# Exploring a nanobody interface on a Bacillaceae FeS cluster biogenesis protein

A tyrosine at the end of a strand is the landmark of this site, with a helix bearing a tryptophan and several acidic residues nearby. The target is an FeS cluster biogenesis domain-containing protein from Bacillaceae, and the binder is a 120-residue nanobody. Every structure and binding outcome here is a computational prediction, not a measurement.

Target sequence: MKLEISQEAAQWYKEELELQANQSLRLFVRYGGVGGLQPGFSLAVKPEQPKEPLTQTSKEEITFYIEEEDSWYFDGHDLTVKYDASLDEPSFDYNETA

Starting nanobody: QVQLQESGGGLVQAGGSLRLSCAASGSGFRVYLTGWYRQAPGKEREFVAGITSRGDTDYADSVKGRFTISRDNDTVYLQMNSLKPEDTAVYYCAAVFIPRSDSSAYSHYWGQGTQVTVSS

Predicted complex (target, then binder):
Amino acid sequence: MKLEISQEAAQWYKEELELQANQSLRLFVRYGGVGGLQPGFSLAVKPEQPKEPLTQTSKEEITFYIEEEDSWYFDGHDLTVKYDASLDEPSFDYNETA
Amino acid sequence: QVQLQESGGGLVQAGGSLRLSCAASGSGFRVYLTGWYRQAPGKEREFVAGITSRGDTDYADSVKGRFTISRDNDTVYLQMNSLKPEDTAVYYCAAVFIPRSDSSAYSHYWGQGTQVTVSS
């Protein structure tokens, strides 16, 4: 599973959450929300130190990551985090790995 | 084996309170997500509240400020205050269990439901 994030989306998170250089931002699975990969679930974000990262990427001096314990949710998909200029917010694109 | 047991439903007057309980456990499994859903007659089941294994909470807008989800070991609670007739529904506990040996697998399990009735 791969995690990618656009520079625009990373900058948005850095500014919105007032992140400092070398902080980590976790993308994690929760009940509820809309637009998730699997019905009834969605992704949320929070600043948090990694424990056992499944995948990570660094952009704007911030580490973005997904924990191993969330791997069940992605079920053969990769995640690309983009910026949606019309809504002025990040969006999540799920793409089949192979 | 996984176990999911909910309790605490009943009849209450508007403005009253109830506390629902969901005990979730399983040998060889970790309880990863726990949540509450509800379904009123003739309506779709809707999300009420959820809690992650790390204590992160989320609520439906219709219950924010009135309901609180919490965890104590294997038991998740939904404290429902300032109840309204519109909260009348069957409340379902739901949980995601992850095998301790394989975090890429999971089981999603629903309780049998507990009736909450709020009279005016």
């Amino acid at each position: 599973m791969k995690l990618e994030i656009s520079q625009e989306a990373a900058q948005w998170y850095k500014e919105e959450l007032e992140l400092q250089a070398n902080q980590s931002l976790r993308l994690f699975v929760r009940y509820g929300g809309v637009g998730g990969l699997q019905p009834g679930f969605s992704l949320a974000v929070k600043p948090e130190q990694p424990k056992e990262p499944l995948t990570q990427t660094s952009k704007e001096e911030i580490t973005f990551y997904i924990e191993e314990e969330d791997s069940w949710y992605f079920d053969g998909h990769d995640l690309t985090v983009k910026y949606d200029a019309s809504l002025d917010e990040p969006s999540f694109d799920y793409n089949e790995t192979a | 084996q996984v176990q999911l047991q909910e309790s605490g439903g009943g009849l209450v007057q508007a403005g009253g309170s109830l506390r629902l309980s969901c005990a979730a456990s399983g040998s060889g499994f970790r309880v990863y997500l726990t949540g509450w859903y509800r379904q009123a007659p003739g309506k779709e089941r809707e999300f009420v509240a959820g809690i992650t294994s790390r204590g992160d909470t989320d609520y439906a807008d219709s219950v924010k400020g009135r309901f609180t989800i919490s965890r104590d070991n294997d038991t998740v609670y939904l404290q429902m205050n300032s109840l309204k007739p519109e909260d009348t529904a069957v409340y379902y506990c739901a949980a995601v269990f992850i095998p301790r040996s394989d975090s890429s697998a999971y089981s999603h399990y629903w309780g049998q439901g507990t009736q909450v009735t709020v009279s005016s």

Numbering runs sequentially along each chain, without an antibody scheme. That tyrosine is target Y31. Mutations are always in the binder, and each design is built on and compared with the reference, the best design so far.

## L33→W

Binder L33, in CDR1, nestles among target V29, R30, Y31, F41 and W72. Is tryptophan likely to make the binder stickier?

Result: No, likely far less sticky. No reliable complex emerges. The indole may be too large for this enclosed spot.

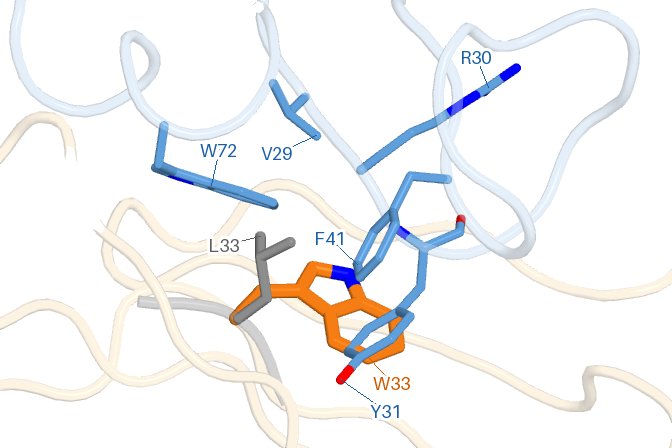
L33→W overlaid on the reference pose near target Y31, F41 and W72, with the old side chain gray, the new one orange and target residues blue. In every panel, a dashed line is a polar contact in that particular model; the text follows the consensus of the predictions, so the two can differ.

## L33→D

Quick question: does aspartate in the same largely hydrophobic pocket give better predicted binding than leucine?

Result: No, predicted binding is worse. D33 touches only target Y31, and neighboring binder Y32 loses its hydrogen bond to target R26 while gaining one to the E69 backbone. A short, charged side chain probably fills the pocket poorly.

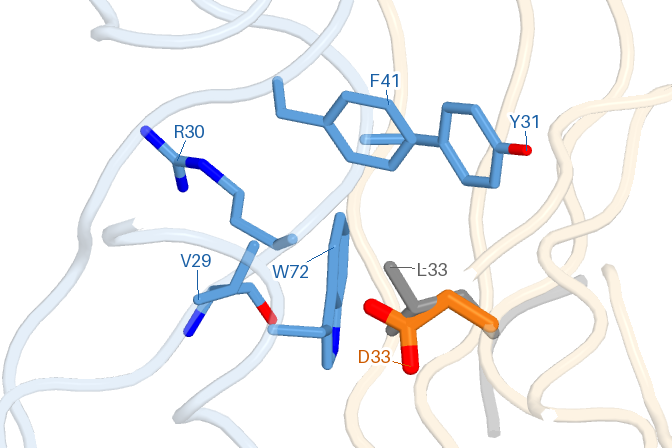
L33→D with target V29, R30, Y31, F41 and W72.

## A95→L/H108→Y

In CDR3, the A95 backbone hydrogen-bonds to target Y31, while H108 bonds to Y31 and rests against it and F41. Is this variant predicted to bind more weakly or more strongly?

Result: Much more weakly, most likely. The model cannot place it confidently. Two larger side chains may crowd Y31, though either could be responsible.

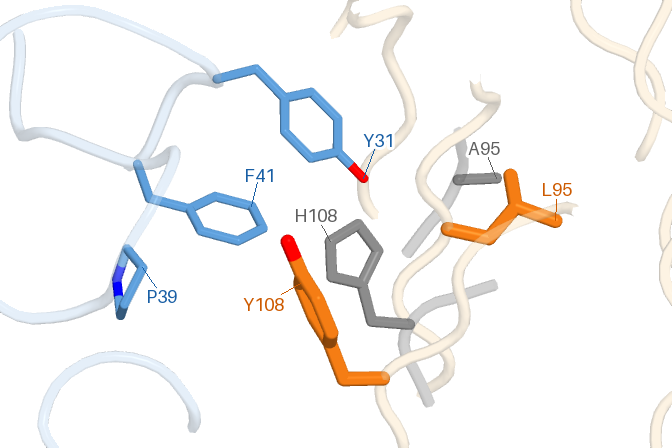
A95→L/H108→Y with target Y31, P39 and F41.

## T52→I

Binder T52, in CDR2, leans on target F28. Does the isoleucine variant retain less predicted affinity than the reference?

Result: Yes, far less is predicted, and its pose is uncertain. Isoleucine might seem a natural partner for an aromatic ring, but threonine's smaller size or hydroxyl may matter here.

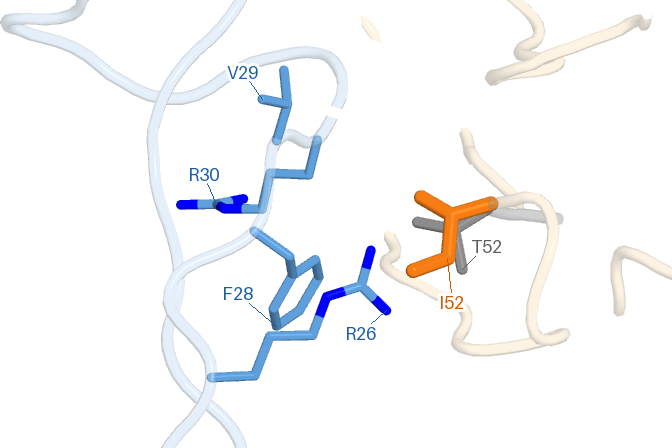
T52→I with target R26, F28, V29 and R30.

## L33→I/S103→A

Binder L33 fills the pocket by target F41 and W72, while S103 in CDR3 hydrogen-bonds with target E68 and S71. Briefly, what happens to modelled binding?

Result: A large predicted loss, with no convincing pose. Isoleucine branches closer to the backbone and alanine lacks the hydroxyl that can reach the E68 backbone. Either could hurt.

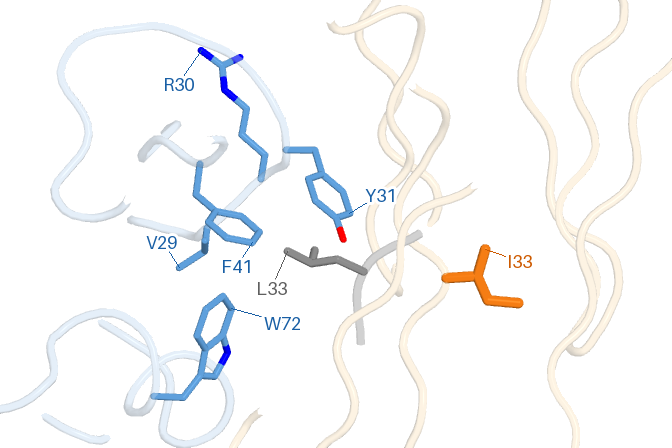
L33→I overlaid on the reference pose near target Y31, F41 and W72.

## D56→Q/A95→L

Binder D56 touches target F28 and forms a salt bridge with K46, close to the like-charged E48. Binder A95 bonds to target Y31 through its backbone. Is this pair likely to be stickier?

Result: No, likely much less sticky. The docking is unresolved. Glutamine cannot form the salt bridge and leucine adds bulk, but their effects cannot be separated.

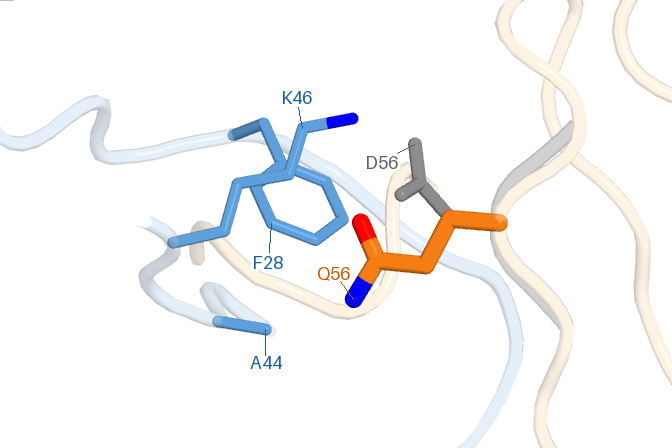
D56→Q overlaid on the reference pose near target F28, A44 and K46.

## S104→F

Binder S104, in CDR3, only grazes target S71 and W72. Is the phenylalanine variant expected to bind better?

Result: No, modelled binding goes down. F104 does settle against S71, so the contacts do not explain the loss. Serine may suit the loop's shape better.

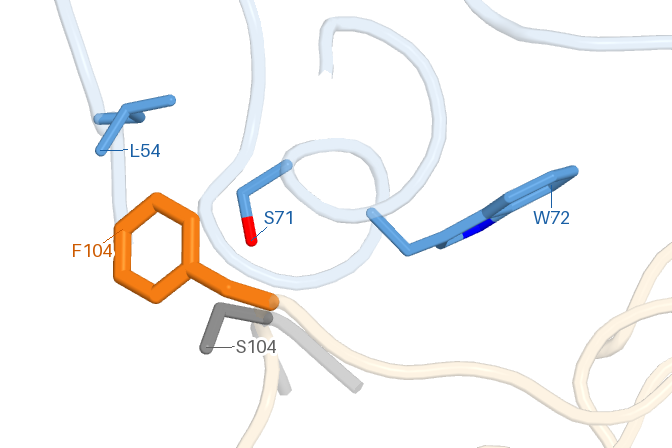
S104→F with target L54, S71 and W72.

## R30→H

The binder's R30, in CDR1, forms a salt bridge with target E69. Would histidine make predicted binding weaker or stronger?

Result: Weaker, most likely. H30 hardly reaches E69. Shorter and mostly neutral, histidine is probably a poor substitute beside this acidic helix.

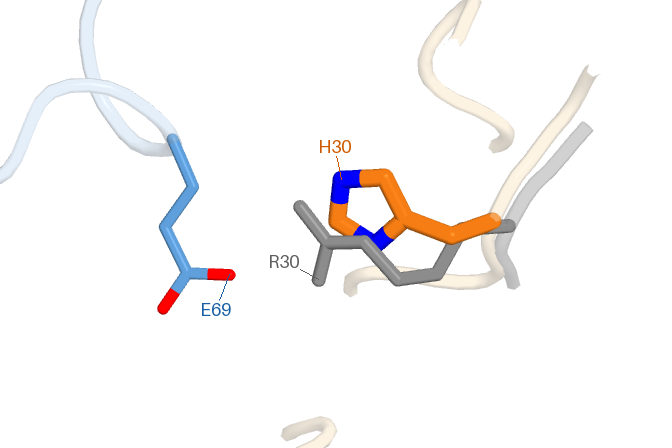
R30→H with target E69.

## L33→F/R54→K

Binder L33 occupies the hydrophobic pocket. Binder R54, in CDR2, forms salt bridges with target E48, E67 and E69, despite nearby R26 and K51. Does this variant retain less computed affinity?

Result: Yes, it is expected to retain far less, and no dependable pose appears. Phenylalanine may overfill the pocket, or lysine may fail to span the acids as arginine's broad tip does.

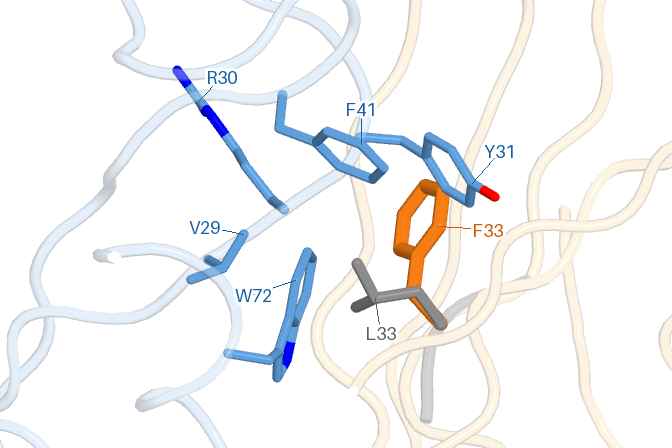
L33→F overlaid on the reference pose near target Y31, F41 and W72.

## D58→W

Binder D58, in CDR2, lies against target R30 and forms a salt bridge with it. Briefly, what is tryptophan expected to do to binding?

Result: It improves predicted binding, and this design becomes the reference. W58 covers target F28, R30 and A44. Broad packing, perhaps with a cation–π interaction, seems to outweigh an exposed salt bridge.

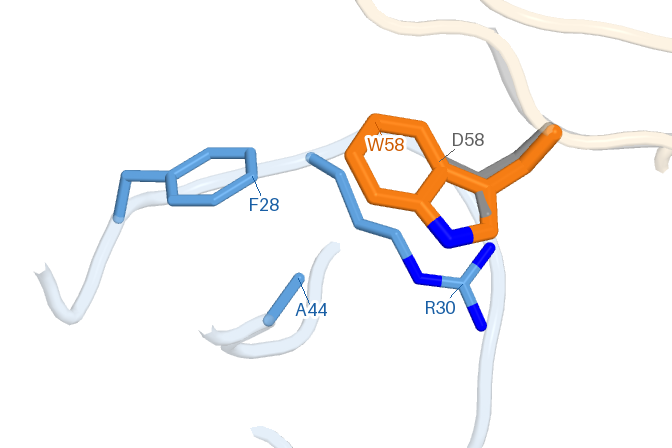
D58→W with target F28, R30 and A44.

## T34→D/S104→G

Binder T34, in CDR1, just brushes target Y31, and S104 skims target S71 and W72. Are these mutations likely to make the binder stickier?

Result: No, likely far less sticky, with no trustworthy complex. Little direct contact is at stake, so a poorly accommodated charge or a floppier CDR3 may be responsible.

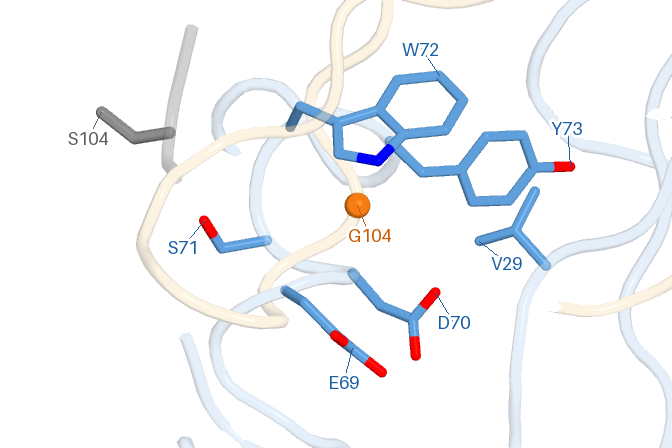
S104→G overlaid on the reference pose near target E69, D70, S71 and W72.

## Y106→T/H108→E

Binder Y106 hydrogen-bonds to target Q38 and lies against W72, while H108 engages target Y31 and F41. Does this pair of CDR3 mutations improve computed binding?

Result: No, predicted binding is much worse, and the binder's placement is uncertain. Removing two rings from an aromatic patch plausibly costs packing, though neither mutation is tested alone.

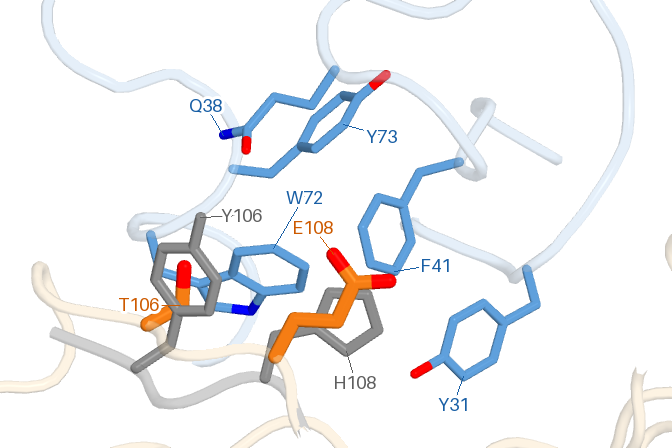
Y106→T/H108→E overlaid on the reference pose near target Y31, Q38, F41 and W72.

## Y32→H/S53→N

Binder Y32 hydrogen-bonds to target R26 and D70 and contacts E69, D70 and W72. Binder S53, in CDR2, has no lasting target contact. Is the variant expected to bind more weakly or more strongly?

Result: More strongly, most likely, so both mutations join the reference. H32 gives up R26 but keeps the D70 bond and its packing against E69 and W72. N53 adds a hydrogen bond to E69. Both can donate to acidic groups, which may explain their joint gain.

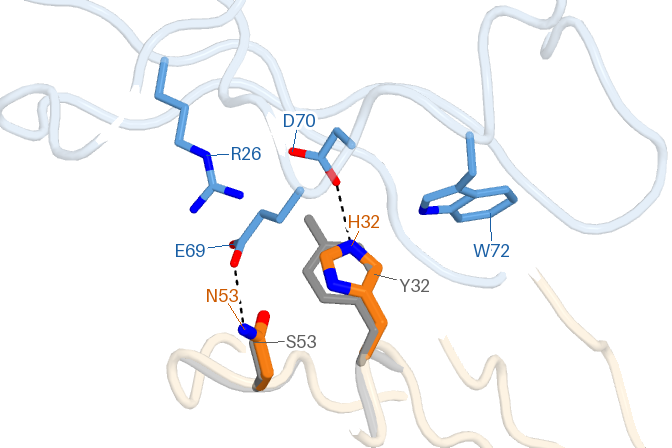
Y32→H/S53→N with target R26, E69, D70 and W72.

## N53→R

Binder N53 now hydrogen-bonds to target E69. Does the arginine variant retain less modelled affinity?

Result: Yes, it is predicted to retain less. Despite its complementary charge, R53 finds no stable partner. Asparagine's reach seems to suit the gap, where serine and arginine both miss.

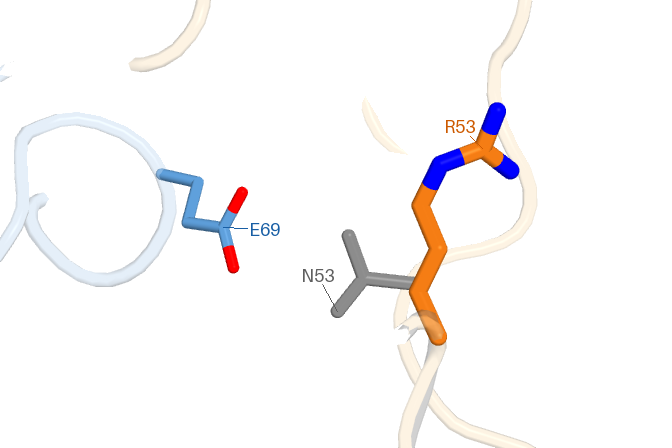
N53→R with target E69.

## S104→M

Binder S104 sits at the fringe of target S71 and W72. Briefly, how does methionine affect computed binding?

Result: It sharply impairs predicted binding and leaves the pose undetermined. As with phenylalanine, the loop may favor a small polar residue here.

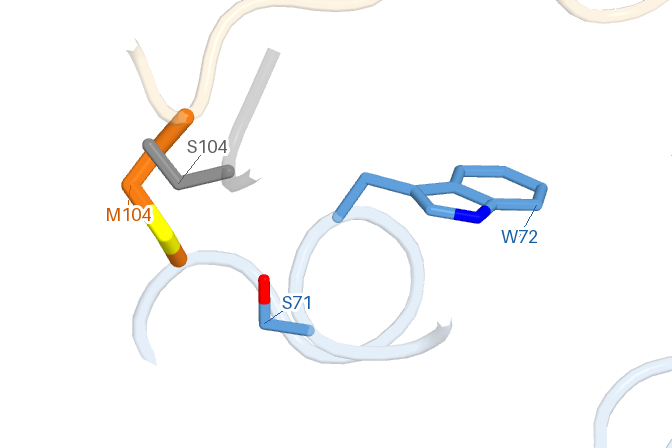
S104→M with target S71 and W72.

## T34→L/A105→S

Binder T34 has only glancing contact with target Y31, as does A105 with target W72. Is this pair likely to be stickier?

Result: Yes, likely stickier, and both mutations enter the reference. Each still makes only marginal contact. Elsewhere, binder V96 gains a backbone hydrogen bond to target Y31 and Y106 settles against target Q38, while H108 leaves target F41. The benefit may come indirectly, through how CDR3 sits.

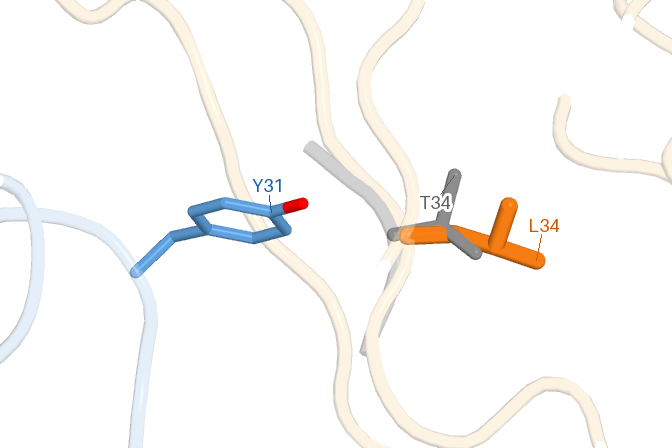
T34→L with target Y31.

## D56→L/A95→M

Binder D56 contacts target F28 and pairs with K46, and the A95 backbone bonds to target Y31. Is this combination predicted to bind better?

Result: No, computed binding is far worse. The binder shifts, leaving L56 grazing target S86 and M95 without a consistent contact. Binder W58 loses target F28, and V96 loses its Y31 bond. The missing charge, the added bulk or both may dislodge it.

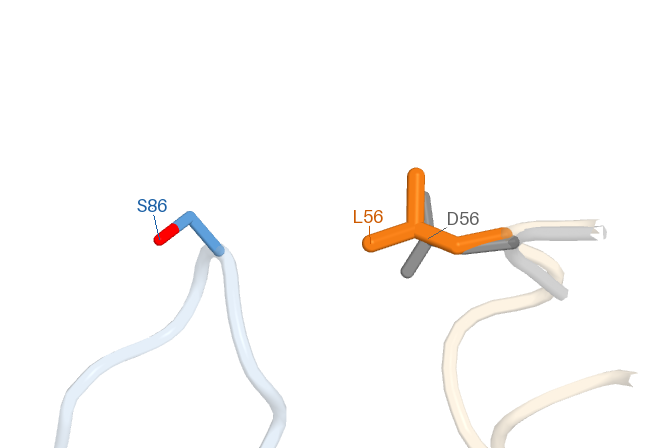
D56→L near target S86, with the old binder overlaid on the new pose.

## S104→T/S105→V

Both binder serines lightly touch target W72, and S104 also brushes S71. Would this variant's predicted binding be weaker or stronger?

Result: Much weaker, most likely. No credible arrangement emerges. Both replacements branch near the backbone and could strain the loop, though the contacts offer no explanation.

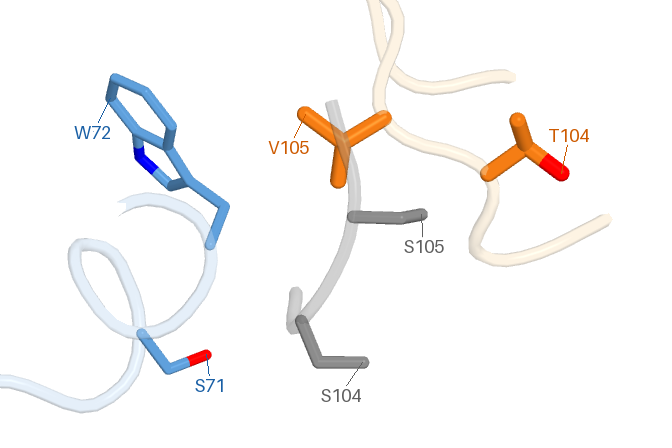
S104→T/S105→V overlaid on the reference pose near target S71 and W72.

## G35→S

Binder G35, in CDR1, makes minimal contact with target Y31. Is the serine variant expected to retain less affinity?

Result: Yes, less is predicted. S35 presses against Y31, and binder H108 regains target F41, but binder V96 trades its backbone bond to Y31 for packing. Glycine may leave the room that this bond needs.

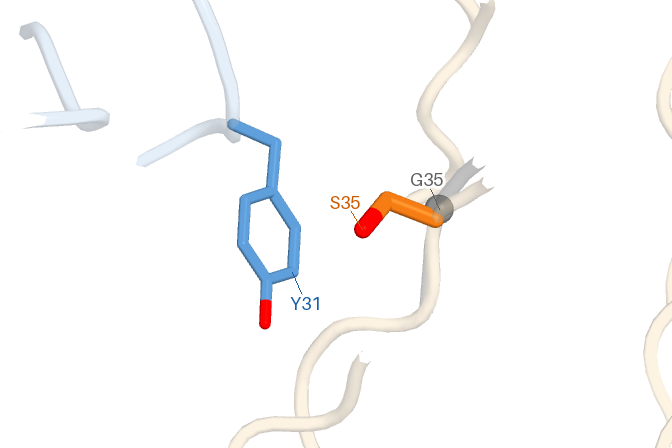
G35→S with target Y31.

## What this target wants

The best design carries Y32→H/T34→L/S53→N/D58→W/A105→S. It has a confidently modelled interface and is predicted to bind far better than the starting nanobody.

Final nanobody: QVQLQESGGGLVQAGGSLRLSCAASGSGFRVHLLGWYRQAPGKEREFVAGITNRGDTWYADSVKGRFTISRDNDTVYLQMNSLKPEDTAVYYCAAVFIPRSDSSSYSHYWGQGTQVTVSS

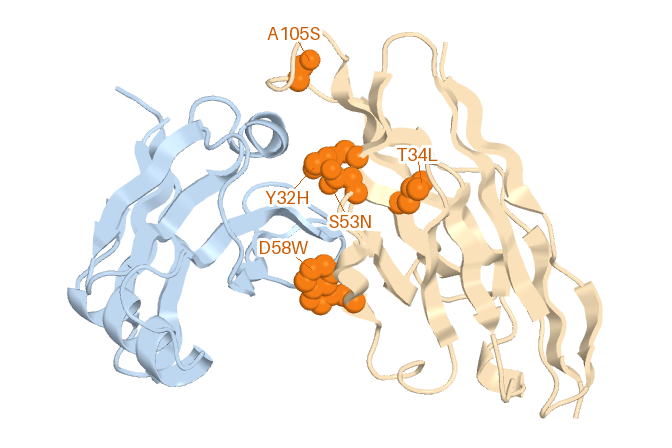
The final complex, with the target pale blue, the binder pale orange and side chains changed from the start as orange spheres.

The predictions favor a close fit around target Y31, F41 and W72. Leucine suits binder position 33, supported by V96, I98, Y106 and H108, and framework Y37 and F47 help enclose Y31. Glycine at 35 and alanine at 95 appear to leave room for backbone bonds to that tyrosine, although 95 is never changed alone.

Along the target's acidic helix, they favor well-placed hydrogen-bond donors at binder H32, N53 and S103, with R54 spanning target E48, E67 and E69. Over target F28, they favor binder T52, a broad aromatic at 58, and D56 paired with target K46. Binder L34 and S105 are supported only as a pair.

The predictions argue against replacing binder L33 or S104, adding bulk around target Y31, or stripping the rings from binder 106 and 108. An extra contact or a complementary charge seems to help only when its shape and reach suit the site.